The binder covers a largely hydrophobic face of a bacterial NYN domain-containing protein, formed by several strands and a neighbouring helix, along with the target's N-terminal loop and part of its C-terminal tail.

Target sequence: MARFFPRVNKEAVPSMVFVDGENLAVRYGNLLRSKSESAPTHVIYEPGVYVWSTGLNNICYWNGVIRRHYYTSVGGDAAKITETIDMLKAAGIQAPNVFKKTKNKGSKRVDISLATDMLTHAARKNYEIAVLVAGDEDYVPLVEAVKGEGRRVVLWFVSDGLSPSLKRAADFFAPLDEVLLSPNIDPGWK

Starting binder, a four-helix miniprotein of 83 residues: MKRRKKVSEKEFNQNLNMILFTIAMDGYIEKVEEIKSVLKALSKEDKQELDDAFYEVRGTLSEAEGREKLYDKIEEFVEKSKR

Backbone model:
């Protein structure tokens, strides 16, 4: 006879995080402007490039996060790419994917690389839950494909620029606004 | 932490988001919509009871014991809603 929560003490559910860092950073910038705020000190933020917080790492650590994949693009030289990778690694991102921005190719490389990794890992059964951090409706086919592989998709994003169709396609949605705007990391997530 | 005060609707909804996220990532995604419906429909008194239970365990959700206490409270409300 199954209880409503039959396995409360079961082992952590394997998951992977896939972040469209460019999309998130642009929309976070809009959120900051709309509230006349600046990024709190615990948040690493470079407009149009990245935004993250170790508070987000702590939320997921107990549920078997295997790896956090972060995708973005930068203008500038090789030193800028290296600096961006170093900042992301220092923030707990194990798999930074930083592409050189060109007129027509930076954002496309982000989208394609994220989608390829997320779907490939799903097909290989390397995770049970994907945490997708993106707001663009163009990810709806990816979400449907991952679900078609028998995996679950949790969507994280800020309230700015969140596609209603992407939210509907995901198995669960959690907003990031409070975590990324709060002056301190919630001690209950440690 | 201070003694819990009466929970506002805004605070309850924020805590509910954390509760539902915990349940989803703990492998119970298919139960989330039922739980959400039950918990949103709780009386003001029962919402306070859930919030007090969550407050007590919110720093221990990384441990199965802390999640078990939270889930026991939620299961009480789910069972009550079926009566």
């Amino acid at each position: 006879m199954a209880r409503f929560f039959p396995r409360v003490n079961k082992e952590a559910v394997p998951s992977m995080v896939f972040v469209d860092g460019e999309n998130l950073a642009v929309r976070y910038g809009n959120l900051l402007r709309s509230k006349s705020e600046s990024a709190p000190t615990h948040v690493i933020y470079e407009p149009g490039v990245y935004v993250w917080s170790t508070g987000l790492n702590n939320i997921c650590y107990w549920n078997g996060v295997i790896r956090r994949h972060y995708y973005t693009s930068v203008g500038g030289d090789a030193a800028k790419i290296t600096e961006t990778i170093d900042m992301l690694k220092a923030a707990g991102i194990q798999a930074p994917n930083v592409f050189k921005k060109t007129k027509n190719k930076g954002s496309k490389r982000v989208d394609i690389s994220l989608a390829t990794d997320m779907l490939t890992h799903a097909a290989r059964k390397n995770y049970e839950i994907a945490v997708l951090v993106a707001g663009d409706e163009d990810y709806v086919p990816l979400v449907e494909a991952v679900k078609g592989e028998g995996r679950r998709v949790v969507l994280w994003f800020v309230s700015d620029g969140l596609s209603p169709s992407l939210k509907r396609a995901a198995d669960f949605f959690a907003p990031l606004d409070e975590v990324l705007l709060s002056p301190n990391i919630d001690p209950g997530w440690k | 932490m201070k003694r819990r005060k009466k929970v506002s609707e805004k605070e309850f909804n924020q805590n509910l988001n954390m509760i539902l996220f915990t349940i989803a990532m703990d492998g119970y995604i298919e139960k989330v919509e039922e739980i959400k419906s039950v918990l949103k429909a709780l009386s003001k008194e029962d919402k306070q009871e859930l919030d007090d239970a969550f407050y007590e365990v919110r720093g221990t959700l990384s441990e199965a014991e802390g999640r078990e206490k939270l889930y026991d409270k939620i299961e009480e409300f789910v069972e009550k809603s079926k009566r």

Every structure and outcome here comes from computational prediction, not from an experiment. Each step makes one mutation in the parent sequence, meaning the best binder so far.

## Step 1: R58M

Binder Arg58, in helix 3, forms a salt bridge with target Asp186. Does R58M leave the predicted affinity intact?

Result: Predicted affinity actually increases, and R58M is carried forward. Met58 rests against target Trp62 and Gly188, and binder Phe21 and Thr22 gain contacts with target Asn63. A nonpolar chain beside the tryptophan probably offers more than the salt bridge does.

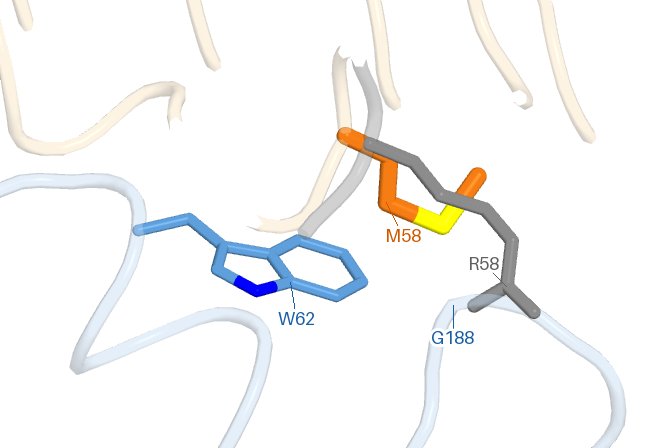
R58M near target Trp62 and Gly188, with the old binder laid onto the new pose, the old side chain gray, the new one orange and target residues blue. Here and below, any dashes link polar atoms that lie close in one sampled model; the text counts only contacts that most of the models share.

## Step 2: K10R

Binder Lys10, in helix 1, has no lasting contact with the target. How should K10R rank against the parent sequence?

Result: Below it in predicted binding, so lysine stays. Arg10 forms a salt bridge with target Glu37, and further polar contacts appear elsewhere. These gains do not explain the decline.

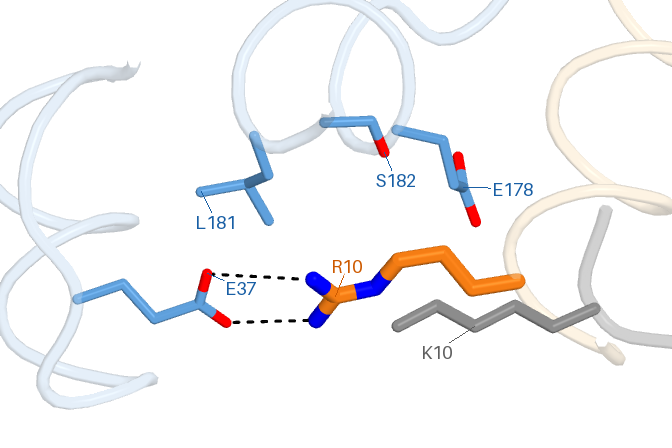
K10R with target Glu37, Glu178, Leu181 and Ser182.

## Step 3: Y71L

Binder Tyr71, in helix 4, lies against target Phe5 and Val8. Is the binder improved by Y71L?

Result: It appears not; predicted binding worsens. Leu71 touches target Phe5 and Arg7 but loses Val8, and the binder shifts, giving up helix 1 contacts with target Asn63. The broad aromatic ring may be needed to seat the target's loop.

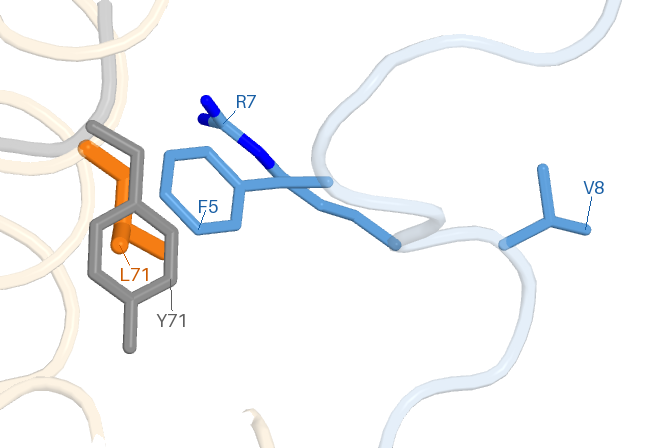
Y71L with target Phe5, Arg7 and Val8.

## Step 4: F21W

Binder Phe21, in helix 1, nestles among target Ile59, Asn63, Val154, Trp156 and Ala174. Does F21W preserve the modelled affinity?

Result: No, modelled affinity drops sharply. Trp21 keeps target Ile59 and Ala174 but trades the others for Phe172 and Leu176, while binder Met58 loses target Trp62. The larger ring seems unable to fit where phenylalanine sits.

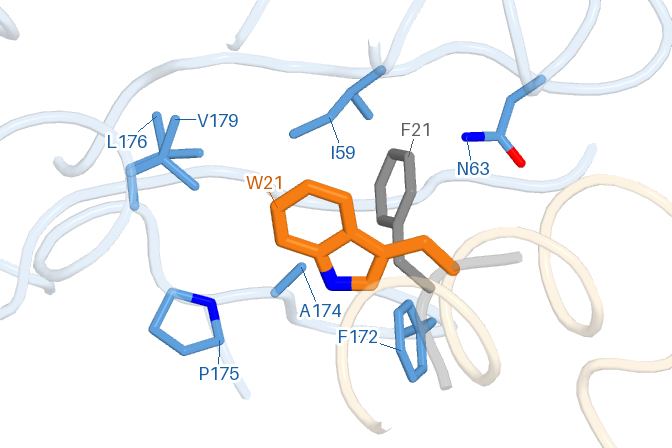
F21W with target residues including Ile59, Phe172, Ala174 and Leu176.

## Step 5: M18L

Binder Met18, in helix 1, touches target Ile59 at this stage. Where does M18L stand against the parent sequence?

Result: Above it in predicted binding, so M18L joins R58M in the parent sequence. Leu18 keeps target Ile59 and adds Pro187. A branched, less flexible side chain plausibly fits more snugly between the target's helix and tail.

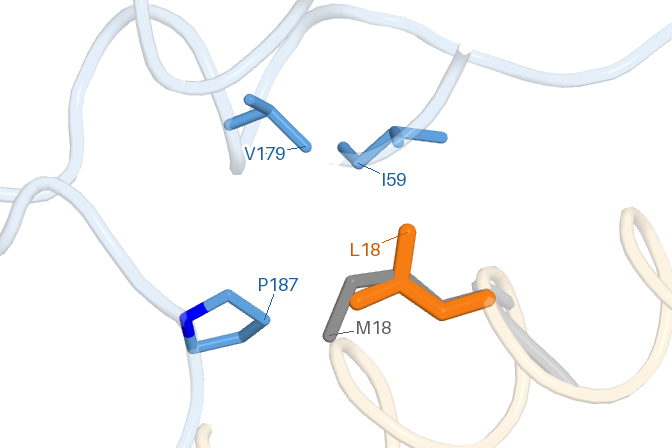
M18L with target Ile59, Val179 and Pro187.

## Step 6: D72S

Binder Asp72, in helix 4, makes a salt bridge with target Arg3. Does D72S make a better binder?

Result: Apparently not; computed binding weakens, and aspartate stays. Ser72 only grazes target Arg3. Losing the charge pair likely loosens the hold on the target's N-terminus.

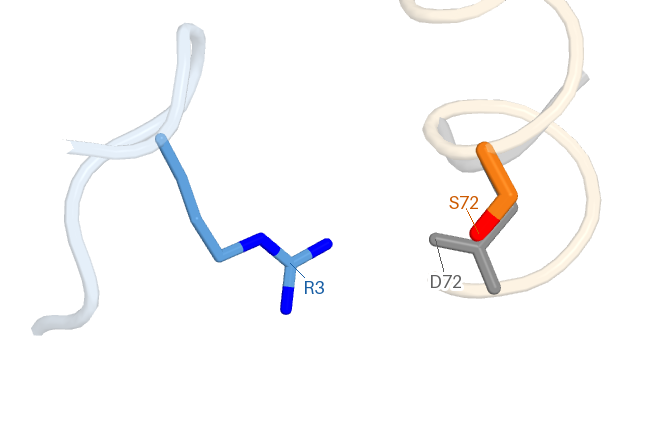
D72S with target Arg3.

## Step 7: D26F

Binder Asp26, at the end of helix 1, hydrogen-bonds to target Asn9 through its backbone and side chain. Does predicted affinity survive D26F?

Result: Yes, predicted affinity is about the same, and without a gain the mutation is not kept. Phe26 leans on target Asn63 instead of bonding to Asn9. The new packing may offset the loss, or the position may simply contribute little.

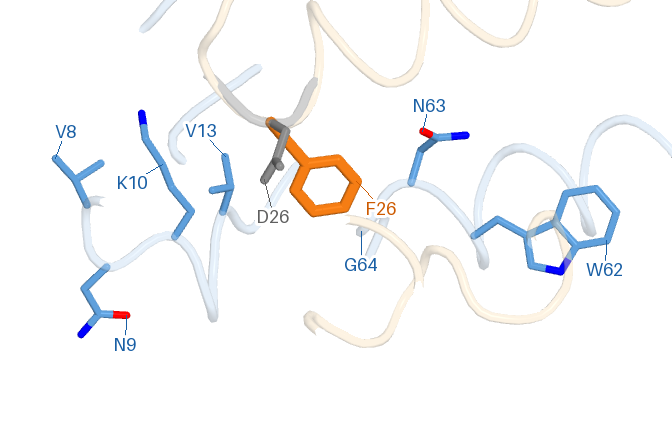
D26F with target residues including Asn9, Val13 and Asn63.

## Step 8: E68D

Binder Glu68, in helix 4, sits against target Val8. How should E68D be placed relative to the parent sequence?

Result: Far below it in modelled binding. Asp68 has no stable target contact, and binder Phe21 and Thr22 lose target Asn63. Since the charge is unchanged, the likely causes are aspartate's shorter reach and its poorer fit to a helix.

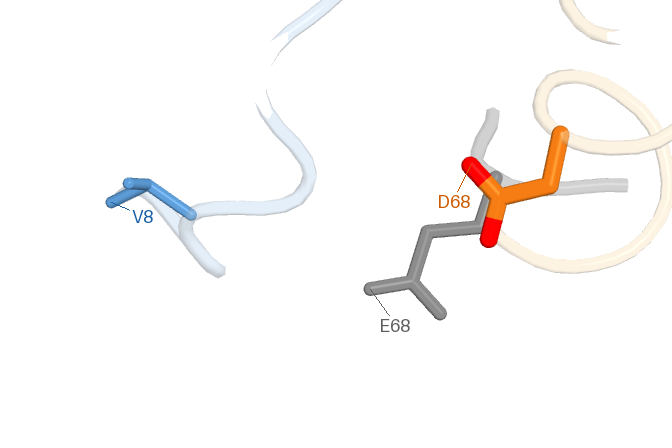
E68D with target Val8.

## Step 9: L20Q

Binder Leu20, in helix 1, only brushes target Phe172. Is L20Q an improvement?

Result: It appears not; predicted binding is much worse. The variant cannot be placed reliably on the target, so its contacts are unknown. Leucine may support the binder's own hydrophobic core, a role that polar glutamine would fill poorly.

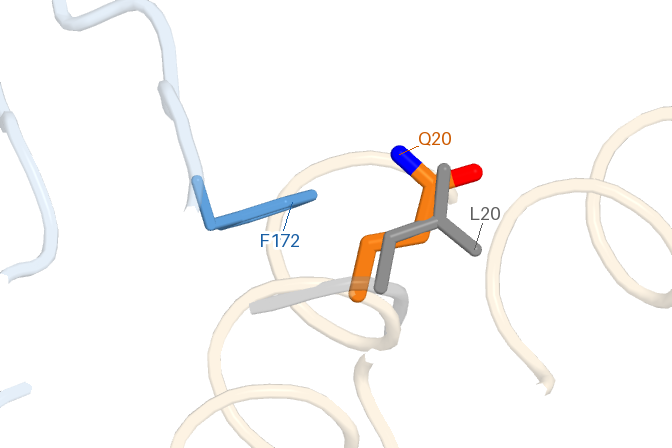
L20Q laid onto the earlier design's pose, with target Phe172.

## Step 10: I35L

Binder Ile35, in helix 2, meets the rings of target Phe4 and Phe5. Does I35L leave the expected affinity intact?

Result: No, expected affinity falls steeply. Leu35 still touches these rings, but binder Phe21 loses target Asn63 and Ala174, and binder Thr22 loses its hydrogen bond. Moving the side chain's branch point outward may disturb packing as far away as helix 1.

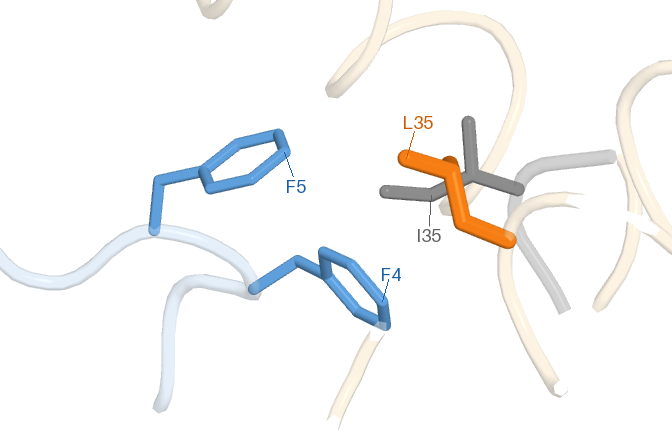
I35L with target Phe4 and Phe5.

## Step 11: I35N

The parent sequence retains Ile35 against target Phe4 and Phe5. How does I35N rank against it?

Result: Far below in predicted binding. No dependable bound arrangement emerges. A polar amide is probably a poor partner for the phenyl rings, which offer little to satisfy its hydrogen-bonding groups.

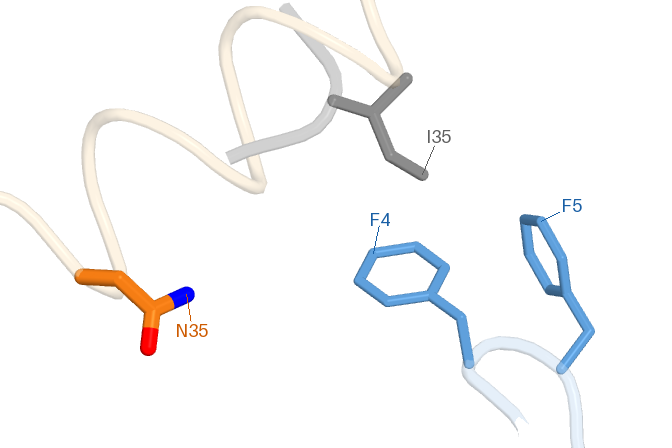
I35N laid onto the earlier design's pose, with target Phe4 and Phe5.

## Step 12: V78P

Binder Val78, late in helix 4, contacts target Phe4. Does V78P improve the binder?

Result: It seems not; computed binding worsens greatly. Pro78 touches target Arg3 and Phe4, but the binder moves and its Asp72 loses the salt bridge to target Arg3. Proline lacks the backbone amide hydrogen that a helix uses, so it probably distorts helix 4.

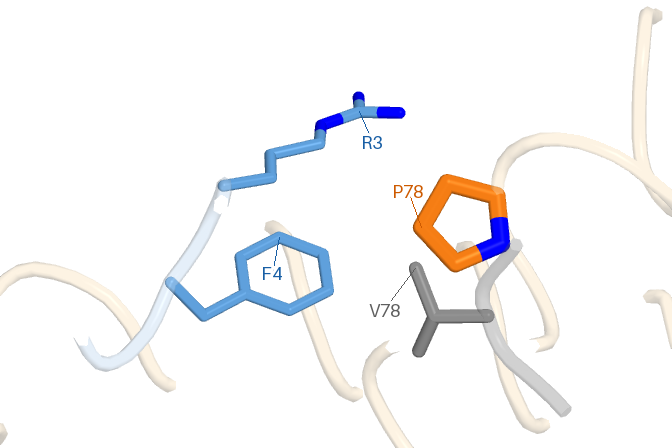
V78P with target Arg3 and Phe4.

## Step 13: I35V

I35V trims one carbon from binder Ile35, the neighbour of target Phe4 and Phe5. Is predicted affinity maintained?

Result: Yes, predicted affinity is roughly intact, and Ile35 stays. Val35 holds only target Phe4, while other contacts come and go. Valine shares isoleucine's branch at the beta carbon, suggesting that shape near the backbone matters more here than matching volume.

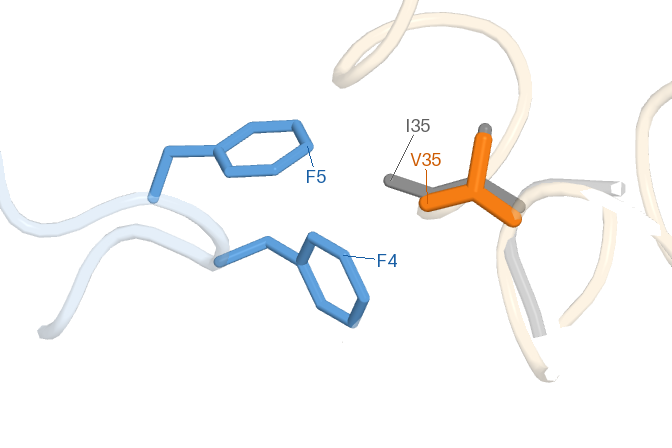
I35V with target Phe4 and Phe5.

## Step 14: D26T

D26T replaces binder Asp26, the hydrogen-bond partner of target Asn9, with a small neutral residue. Where does it rank against the parent sequence?

Result: About level in modelled binding, so Asp26 remains. Thr26 merely skims target Val13 and Asn63. Together with D26F, this suggests that the bonds to target Asn9 are dispensable.

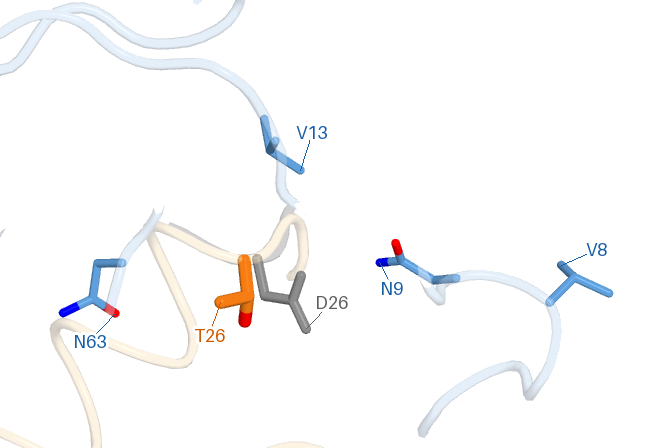
D26T with target Val8, Asn9, Val13 and Asn63.

## Step 15: T22N

Binder Thr22, in helix 1, hydrogen-bonds to target Asn63. Is the binder better for T22N?

Result: It appears not; predicted binding declines. Asn22 bonds instead to the backbone of target Ile59 and Tyr61 and touches Cys60, while binder Phe21 also loses target Asn63. The new bonds apparently do not make up for the arrangement they replace.

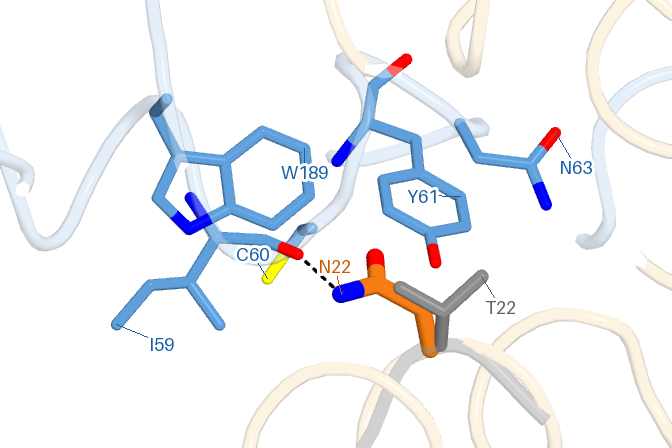
T22N with target Ile59, Cys60, Tyr61, Asn63 and Trp189.

## Step 16: I35F

I35F puts an aromatic ring where binder Ile35 meets target Phe4 and Phe5. Does computed affinity hold up?

Result: No, computed affinity drops a long way. Phe35 contacts the same rings, but binder Glu34 loses target Phe4 and binder Ile74 loses target Phe5. The bulky side chain, which lacks a beta branch, likely crowds its neighbours.

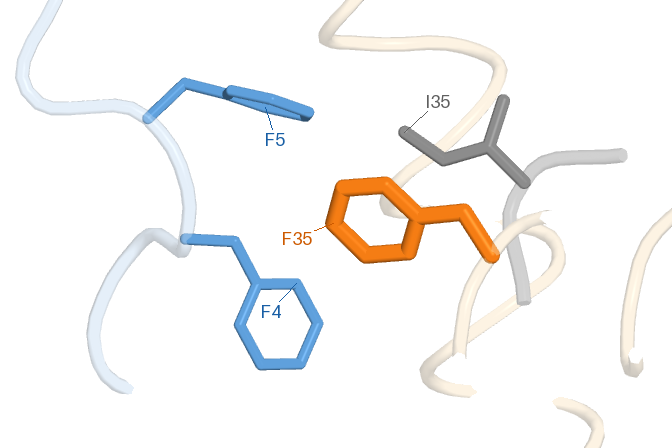
I35F with target Phe4 and Phe5.

## Step 17: M25A

Binder Met25, in helix 1, reaches in among target Asn63, Ile129, Val131 and Val154. How should M25A rank against the parent sequence?

Result: Far below it in predicted binding, and the variant's position on the target is uncertain. Alanine is presumably too short to fill this mostly hydrophobic pocket.

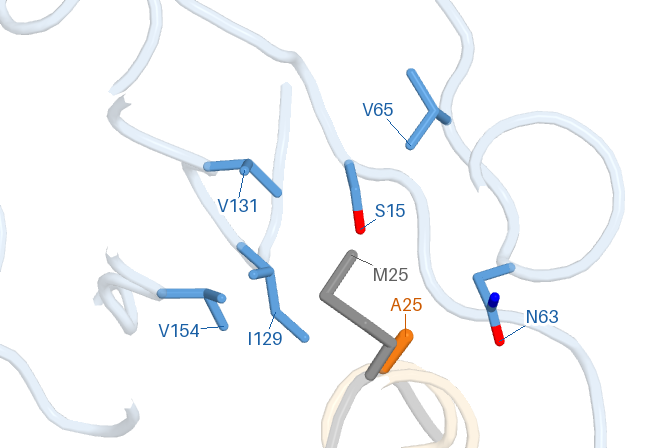
M25A with target residues including Asn63, Ile129, Val131 and Val154.

## What this target wants

The best design carries R58M and M18L. It is predicted to bind far better than the starting binder, and its interface is modelled with confidence.

Final sequence: MKRRKKVSEKEFNQNLNLILFTIAMDGYIEKVEEIKSVLKALSKEDKQELDDAFYEVMGTLSEAEGREKLYDKIEEFVEKSKR

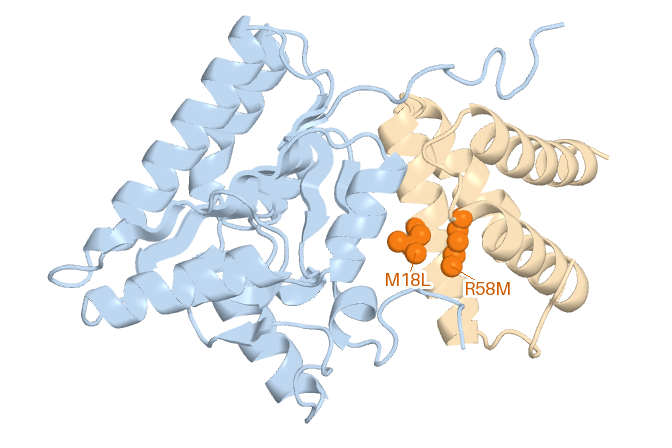
The final complex, with the target pale blue, the binder pale orange and the changed binder side chains, Leu18 and Met58, as orange spheres.

The predictions favor closely fitted hydrophobic side chains on binder helix 1: leucine at 18, phenylalanine at 21 and the long methionine at 25, with Thr22 bonding to target Asn63. They also favor nonpolar leucine at binder position 20, and methionine over arginine at 58, beside target Trp62.

Against the target's N-terminal loop, they favor a binder with isoleucine or valine at 35, glutamate's reach at 68, tyrosine's ring at 71 and a negative charge at 72 for target Arg3. Binder position 26 tolerates quite different side chains.

The changes to avoid in the binder, on these predictions, are extra bulk at 21 or 35, leucine at 35, polar amides at 20, 22 or 35, shorter side chains at 25 or 68, arginine at 10 and proline at 78. The predictions seem to favor a close fit of shape over simply adding polar contacts.